# Mutating a minibinder against a DUF6817 protein

The target is a DUF6817 domain-containing protein from Paraglaciecola.

Target sequence: MDIKFRKLIELGAGKFERLDSDLITHLESTRCLLKEWNADLALQQAGFYYAAYLENELNNSQIETDLRTSVKEIVGSEVENIIYYFSIWDKTHSFNQQLATGDFVFYNKNSGKAESIPHFALCQLCELFVAIELDSVFEGANYASIDKSLANDFLFTLQPFLSVPANRKLKLAKSY

Starting binder sequence: MKSIRELAEEALELLEDFDDRAAEYAKGSLEYILESGAENDKILRTIASYILKKAKEKVKERQ

Computed backbone of the complex, before any changes:
Amino acid sequence: MDIKFRKLIELGAGKFERLDSDLITHLESTRCLLKEWNADLALQQAGFYYAAYLENELNNSQIETDLRTSVKEIVGSEVENIIYYFSIWDKTHSFNQQLATGDFVFYNKNSGKAESIPHFALCQLCELFVAIELDSVFEGANYASIDKSLANDFLFTLQPFLSVPANRKLKLAKSY
Amino acid sequence: MKSIRELAEEALELLEDFDDRAAEYAKGSLEYILESGAENDKILRTIASYILKKAKEKVKERQ
Repeated sequence: MDIKFRKLIELGAGKFERLDSDLITHLESTRCLLKEWNADLALQQAGFYYAAYLENELNNSQIETDLRTSVKEIVGSEVENIIYYFSIWDKTHSFNQQLATGDFVFYNKNSGKAESIPHFALCQLCELFVAIELDSVFEGANYASIDKSLANDFLFTLQPFLSVPANRKLKLAKSY
Repeated sequence: MKSIRELAEEALELLEDFDDRAAEYAKGSLEYILESGAENDKILRTIASYILKKAKEKVKERQ
């Protein structure tokens, strides 16, 4: 068992109480997809450790500052920032706003406010989301906050923000 | 009054020799834009314009 994963279990972060082979397989596969796509190391790790905030994301509940501090000590600040913003990202609302304004917008579902986001940061969130969703469809489980039919339509709107390898994988999934 | 294609091609040329992760995502976006053949897409124009601006800044900072 990974040392960081064990520490997250001891911390009680996420849905680790229902940790079964399917969830672990999904998390490992997501990290491996990001590695295959040549993502930066922090993003690869985010593909596994995003589970730390999965319960909060699914329940739309606040993530307390002291929990964030503890998670940062375990996975590092860069990884924690990615998974934190991923968990509070209102994905569909942000893209509707982008289509309306033509700007890079992150809609924070906790504050209810739109925030400007750099292209690189938006690309990281989109790449992570696509990795999670492509693996979830293959494994027959969905750990993302968006239902499968909406996720399929939404995934193709993300193509302008994906790396070349991620886009190739997404196109292959569309073929079938 | 540059086309989306002209913006994307110029940005790609400026980023050619950069290999940091931000540059790689930018190139991925530009390659998608060029493959799409888009002419009147608001979001794709915003992406191409933004990346071109950042690419010019990146080249200037290297000097």

Every structure and effect on binding described here comes from a computational model and its scoring of the interface, not from measurement.

## Where the binder's third helix meets the target

Trial 1. What do E35W and I47M do to the starting design?

Prediction: The pair is predicted to weaken binding greatly. The binder's Glu35 starts with a salt bridge to target Lys171, and its Ile47 rests against target Phe104 and Phe161. Tryptophan cannot form that bridge, and methionine is more flexible than isoleucine, but the model cannot place the variant reliably, so the cause is uncertain.

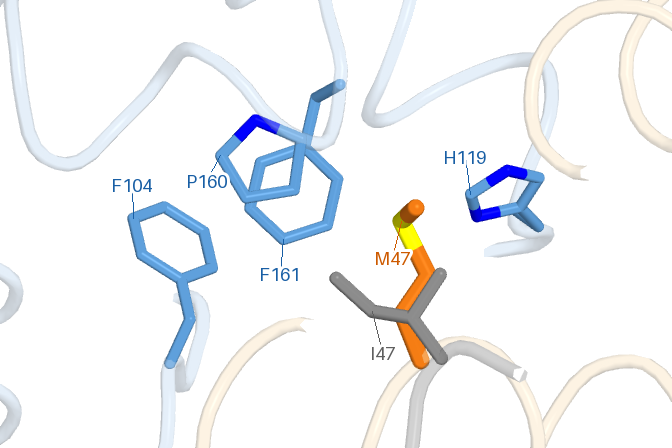
I47M near target Phe104 and Phe161, with the old side chain in gray, the new one in orange and target residues in blue. In every panel, a dashed line is a polar contact in that particular model; only those that persist from model to model count as bonds in the text.

Trial 2. How does the starting design respond to R5K and I43A?

Prediction: It becomes more likely to bind, by the model. Binder position 5, in helix 1, makes no lasting contact either way. At 43, isoleucine lies against target Gln98, whereas alanine meets Gly102. The smaller side chain may let helix 3 settle against this loop, where binder Thr46 gains a hydrogen bond to target Asp103, although contacts with target Phe104 and Lys171 are lost. Both mutations are carried forward in the working design.

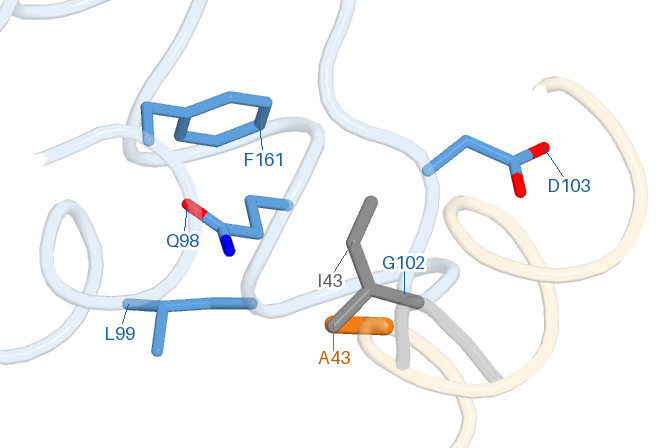
I43A beside target Gln98, Gly102 and Asp103.

## Along the binder's second helix

Trial 3. What follows from Y32N with I47V?

Prediction: The variant is inferior by the score. Binder Tyr32 lies across target Gln159 and Pro160 and hydrogen-bonds to the glutamine. Asparagine instead bonds to the backbone of target Leu162 and Ser163, while binder Val47 keeps isoleucine's partners, Pro160 and Phe161. The new polar bonds may not repay the loss of the ring or the trimming of position 47.

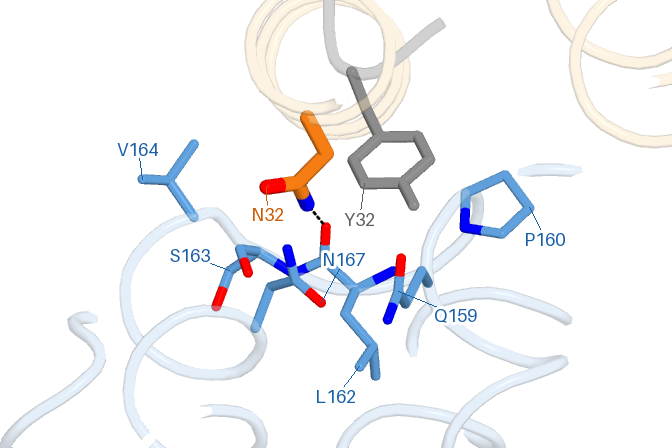
Y32N among target Gln159, Pro160, Leu162 and Ser163.

Trial 4. How do Y32T and A43H fare?

Prediction: They are predicted to diminish binding sharply. Threonine offers target Gln159 and Pro160 less surface than tyrosine, and histidine puts a ring where alanine meets target Gly102. Either could hurt, but no dependable bound structure emerges to show which.

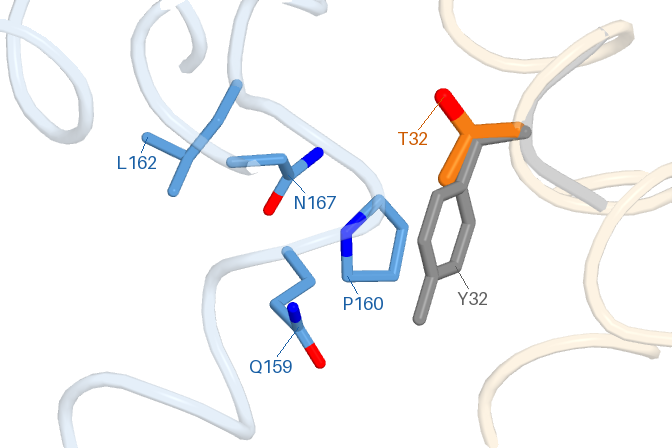
Y32T laid onto the earlier design's pose, near target Gln159 and Pro160.

Trial 5. What is the effect of R21M and K42M?

Prediction: By the model, this variant is far less likely to bind. In the working design, Arg21 forms a salt bridge with target Glu78, and Lys42 grazes target Thr101 and Gly102. The methionines remove positive charge near acidic parts of the target. That may matter, though the variant's placement is too uncertain to tell.

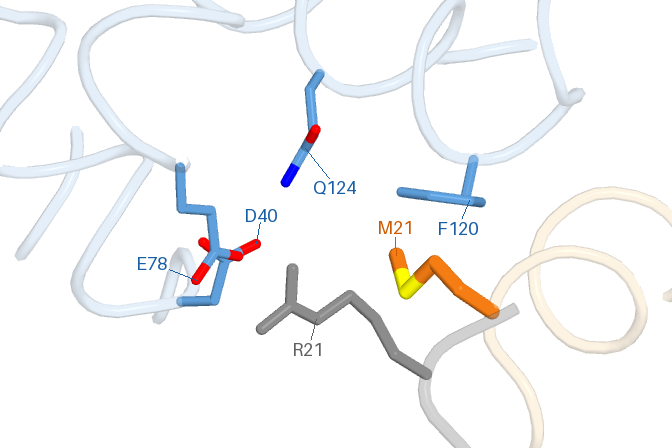
R21M laid onto the earlier design's pose, near target Asp40, Glu78 and Phe120.

Trial 6. What happens with R21E and Y32G?

Prediction: A steep weakening of binding is predicted, and the model finds no convincing complex. Glutamate at binder position 21 could repel target Glu78, arginine's former partner. Glycine at 32 removes the ring from target Pro160 and may also loosen helix 2.

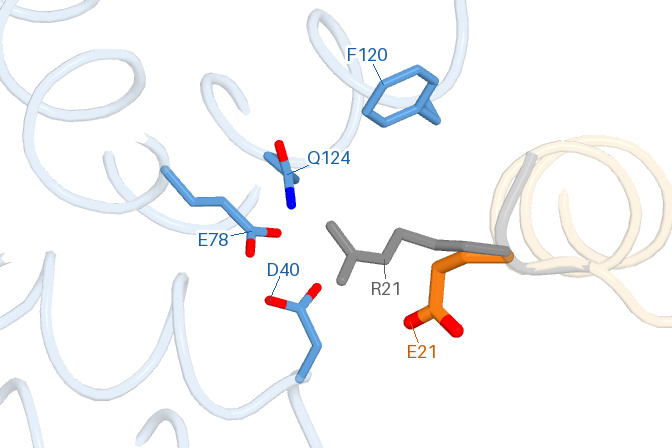
R21E laid onto the earlier design's pose, beside target Asp40 and Glu78.

Trial 7. How does Y32V with K42Y compare with the working design?

Prediction: It is far inferior by the score. Valine, short and branched, probably cannot cover target Gln159 and Pro160 as binder Tyr32 does. Tyrosine at 42 adds bulk and removes charge beside the target's Gly102 loop. Without a trustworthy pose, the new contacts are unknown.

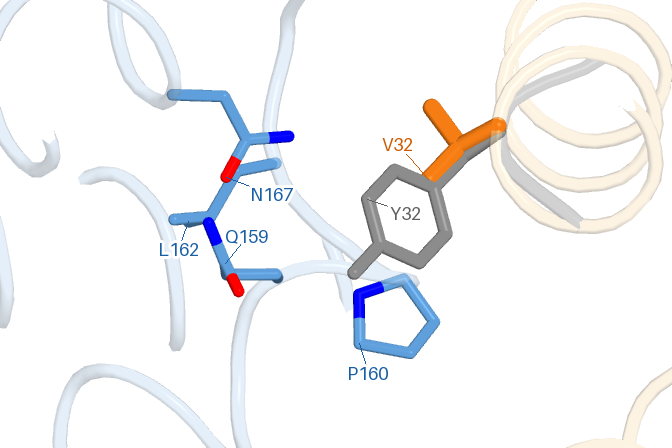
Y32V laid onto the earlier design's pose, beside target Gln159 and Pro160.

## Around the target's Gly102 loop

Trial 8. What do A26Q and A43I bring?

Prediction: Together they are predicted to diminish binding substantially. Binder Gln26 only brushes target His119, as alanine does. The restored Ile43 touches target Gln98, Gly102, Asp103 and Phe104, but binder Thr46 loses its hydrogen bond to Asp103. Wider contact need not mean a better fit: isoleucine may hold the helix at a less favorable angle.

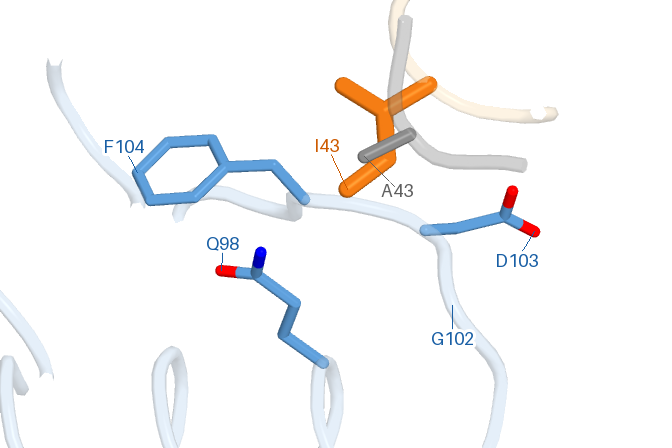
A43I against target Gln98, Gly102, Asp103 and Phe104.

Trial 9. What comes of A43Q and T46Q?

Prediction: Binding is predicted to stay about the same, and the working design is kept. Binder Gln43 leaves target Gly102 and skims Phe95 and Leu99, while binder Gln46 gives up threonine's bond to target Asp103 without finding another partner. That bond therefore seems dispensable, and its loss alone is unlikely to explain trial 8.

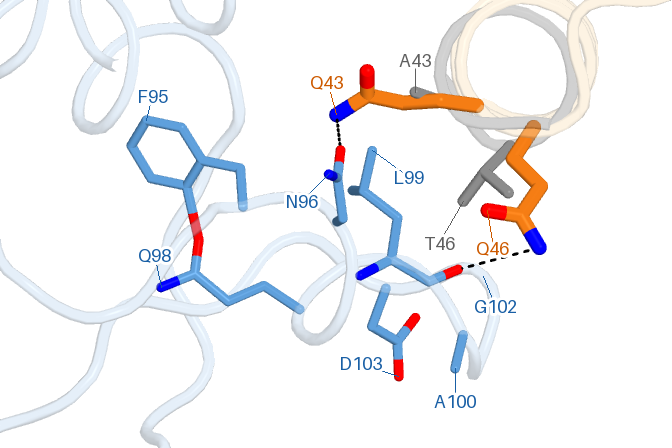
A43Q and T46Q near target Phe95, Leu99, Gly102 and Asp103.

## The target's Phe120 and Pro160 patches

Trial 10. Where do R21G and Y50L lead?

Prediction: The model rates the variant much less likely to bind. Binder Gly21 loses the salt bridge to target Glu78 and hardly reaches Phe120. Binder Leu50 loses tyrosine's light touch on target Ile117 and His119. Contacts also change at the binder's Tyr25 and Ile47, suggesting that the whole binder shifts.

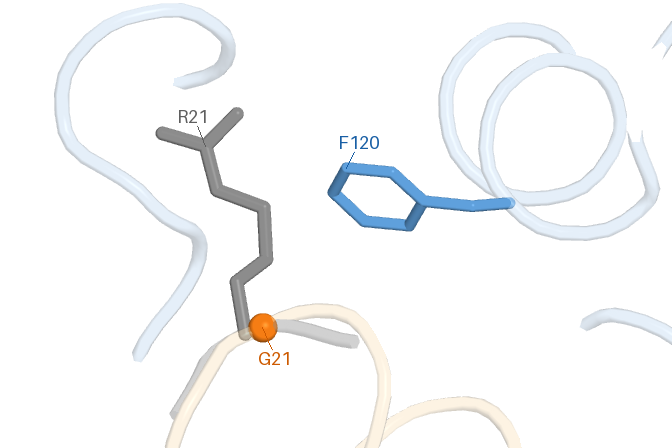
R21G beside target Phe120, with the old binder laid onto the new pose.

Trial 11. How does the working design respond to Y32F and K54E?

Prediction: These mutations are predicted to boost binding, and both join the working design. Binder Phe32 still covers target Gln159 and Pro160 without tyrosine's hydrogen bond, suggesting that the ring is what counts. Binder Lys54 has no steady partner, but Glu54 meets target His119 and hydrogen-bonds to its backbone, where a carboxylate suits an exposed amide. Binder Tyr50 also gains a bond to the backbone of target Ile117. Neither mutation can be credited separately.

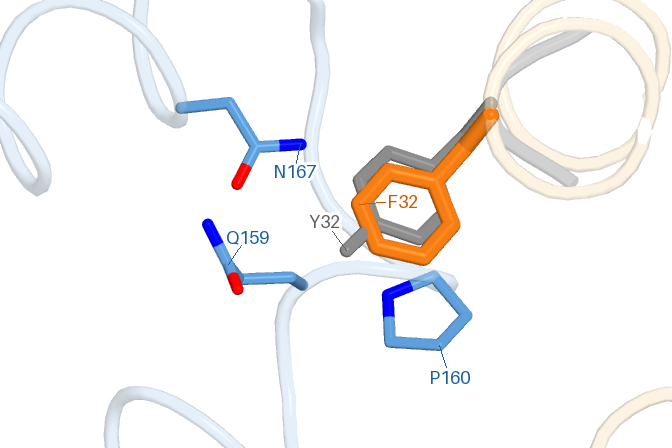
Y32F beside target Gln159, Pro160 and Asn167.

Trial 12. What is the effect of A22L with T46N?

Prediction: The score is essentially level, so neither mutation is kept. Binder Leu22 leans on target Phe120 as alanine does, and binder Asn46 takes over threonine's hydrogen bond to target Asp103. Elsewhere, gains at the binder's Tyr25 may offset losses at its Arg21 and Ala43.

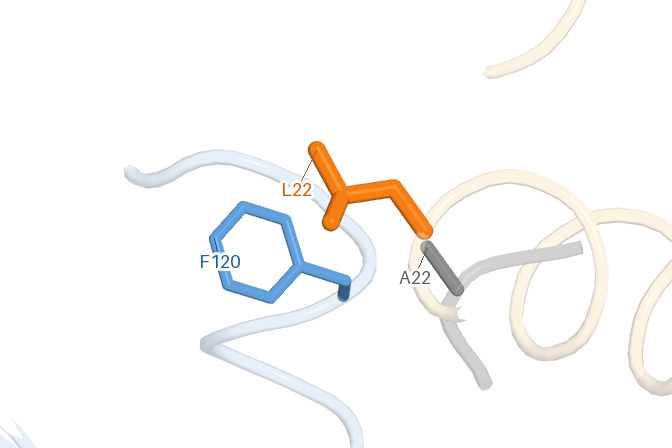
A22L against target Phe120.

Trial 13. What happens with R21A and G28S?

Prediction: The pair is predicted to strengthen binding and is carried forward. Binder Ala21 gives up arginine's hydrogen bond, by now to the backbone of target Asn38, but stays against Asp40 and Phe120. Where binder Gly28 has no stable contact, serine hydrogen-bonds to the backbone of target Leu162 and Val164. Its small hydroxyl plausibly anchors helix 2, though alanine's preference for helices could contribute too.

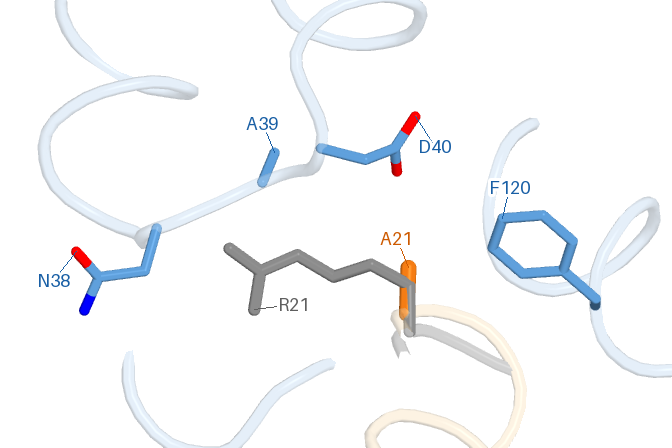
R21A near target Asn38, Asp40 and Phe120.

Trial 14. How do A26Q and F32W fare?

Prediction: By the model, the variant is about as likely to bind, and the working design stands. Binder Trp32 covers target Gln159 and Pro160 just as phenylalanine does, and binder Gln26 makes fuller contact with target His119 than alanine. Tolerance of A26Q here points toward A43I as the trouble in trial 8, although the surrounding sequence differs.

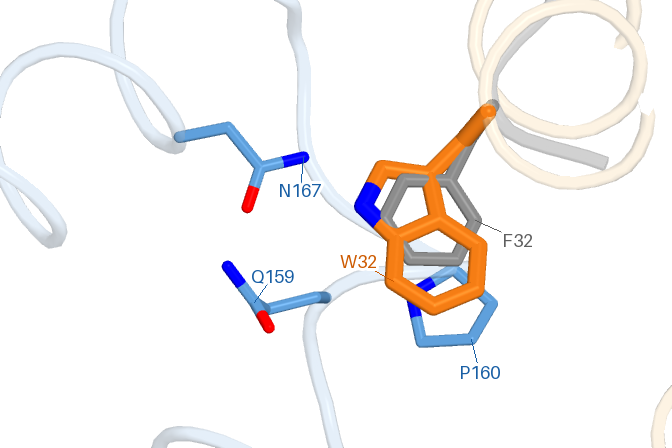
F32W beside target Gln159, Pro160 and Asn167.

Trial 15. What follows from F32M and E54T?

Prediction: Binding is predicted to weaken markedly. Binder Met32 keeps target Gln159 but loses Pro160, consistent with the way flat aromatic rings stack on proline. Binder Thr54, shorter than glutamate, no longer reaches the backbone of target His119, and the bond from binder Tyr50 to target Ile117 also disappears. Either mutation could account for the drop.

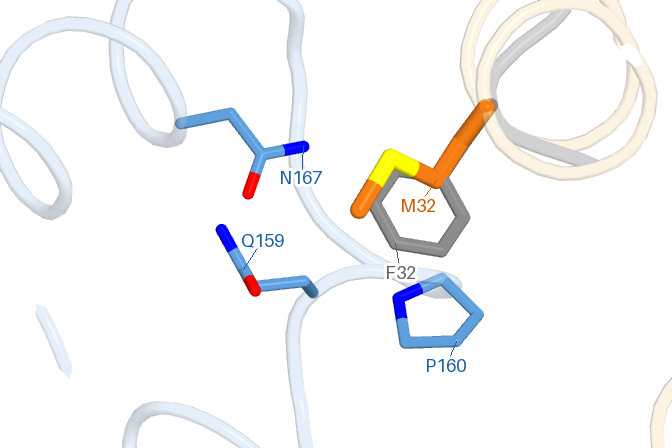
F32M near target Gln159, Pro160 and Asn167.

## The target's Cys123, Phe161 and His119

Trial 16. What do A22W and Y25T do?

Prediction: The result is greatly inferior by the score. Binder Tyr25 spans target Phe120, Cys123, Glu127, Leu162 and Ser163, whereas threonine reaches only Phe120 and Cys123. Binder Trp22 finds no partner beyond alanine's Phe120, and binder Ser28 loses its bond to target Leu162. Losing tyrosine's broad coverage is a likely cause, though tryptophan's bulk could also displace the helix.

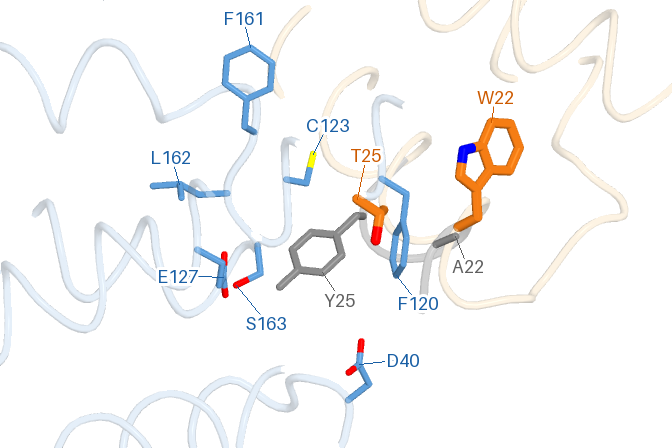
Y25T and A22W among target Phe120, Cys123, Glu127, Leu162 and Ser163.

Trial 17. How does Y25L with I47P compare with the working design?

Prediction: It is far less likely to bind, by the model, which settles on no reliable arrangement. Leucine lacks the reach of binder Tyr25. Proline replaces the isoleucine that sits against target Pro160 and Phe161, and it may kink helix 3 because it cannot donate a backbone hydrogen bond.

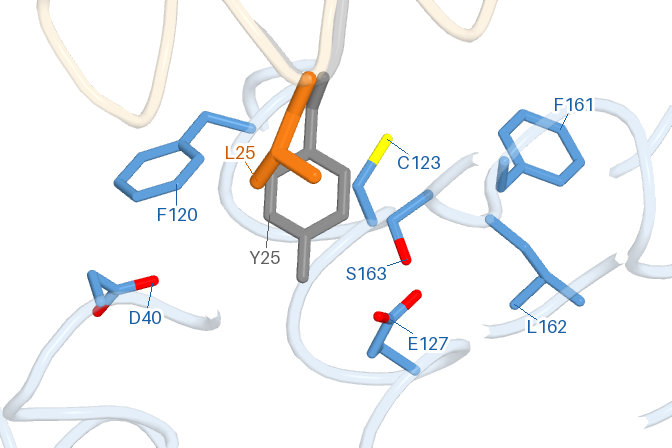
Y25L laid onto the earlier design's pose, near target Phe120, Cys123 and Glu127.

Trial 18. What comes of A43N and I51Q?

Prediction: They are predicted to diminish binding severely. Binder Asn43 only skims the target's Gly102 loop, where alanine sits snugly. Binder Gln51 trades isoleucine's nonpolar contact with target His119 for a hydrogen bond, while the binder's Ser29 and Tyr50 lose their bonds to target His119 and Ile117, respectively. The new bond seems to come at the expense of its neighbors.

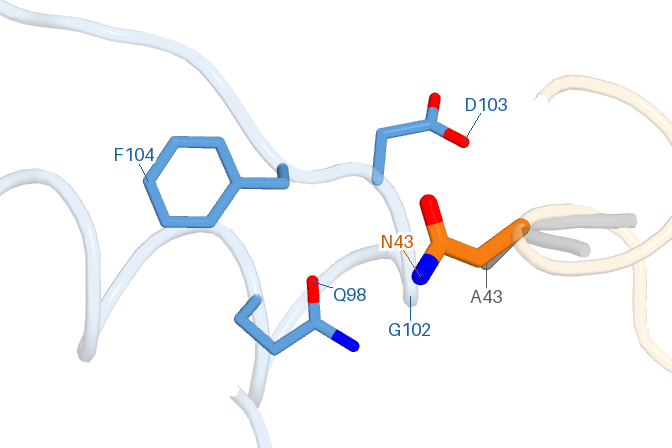
A43N beside target Gln98, Gly102, Asp103 and Phe104.

## The whole interface

The best design is the one from trial 13, carrying R5K, R21A, G28S, Y32F, I43A and K54E. By the model, it is far more likely to bind than the starting design, and its interface is predicted with confidence.

Final binder sequence: MKSIKELAEEALELLEDFDDAAAEYAKSSLEFILESGAENDKALRTIASYILKEAKEKVKERQ

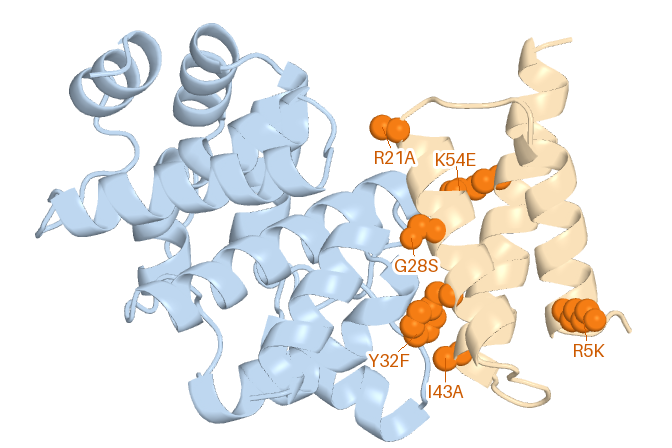
The final complex, with the target in pale blue, the binder in pale orange and side chains that differ from the start as orange spheres.

On the binder's helix 2, the predictions favor tyrosine at 25, spread over target Phe120, Cys123 and their neighbors, and an aromatic ring at 32 over target Gln159 and Pro160. Between them, small hydroxyl side chains fit: binder Ser28 bonds to the backbone of target Leu162 and Val164, and binder Ser29 to target His119 and the Pro160 backbone. Alanine suffices at binder positions 21 and 22, against target Phe120.

On helix 3, the favored design has alanine at 43 against target Gly102 and lysine at 42 paired with target Asp103. Its nonpolar Leu44, Ile47 and Ile51 together cover target Pro160, Phe161 and His119, while its Tyr50 and Glu54 bond to the target backbone at Ile117 and His119.

The predictions argue against removing the rings at binder positions 25, 32 and 50, putting glycine or proline into the contacting helices, making 51 polar, or swapping Glu54 for threonine. They also disfavor isoleucine, histidine and asparagine at 43, though glutamine is tolerated. Because every trial changes two residues, each of these preferences is an inference.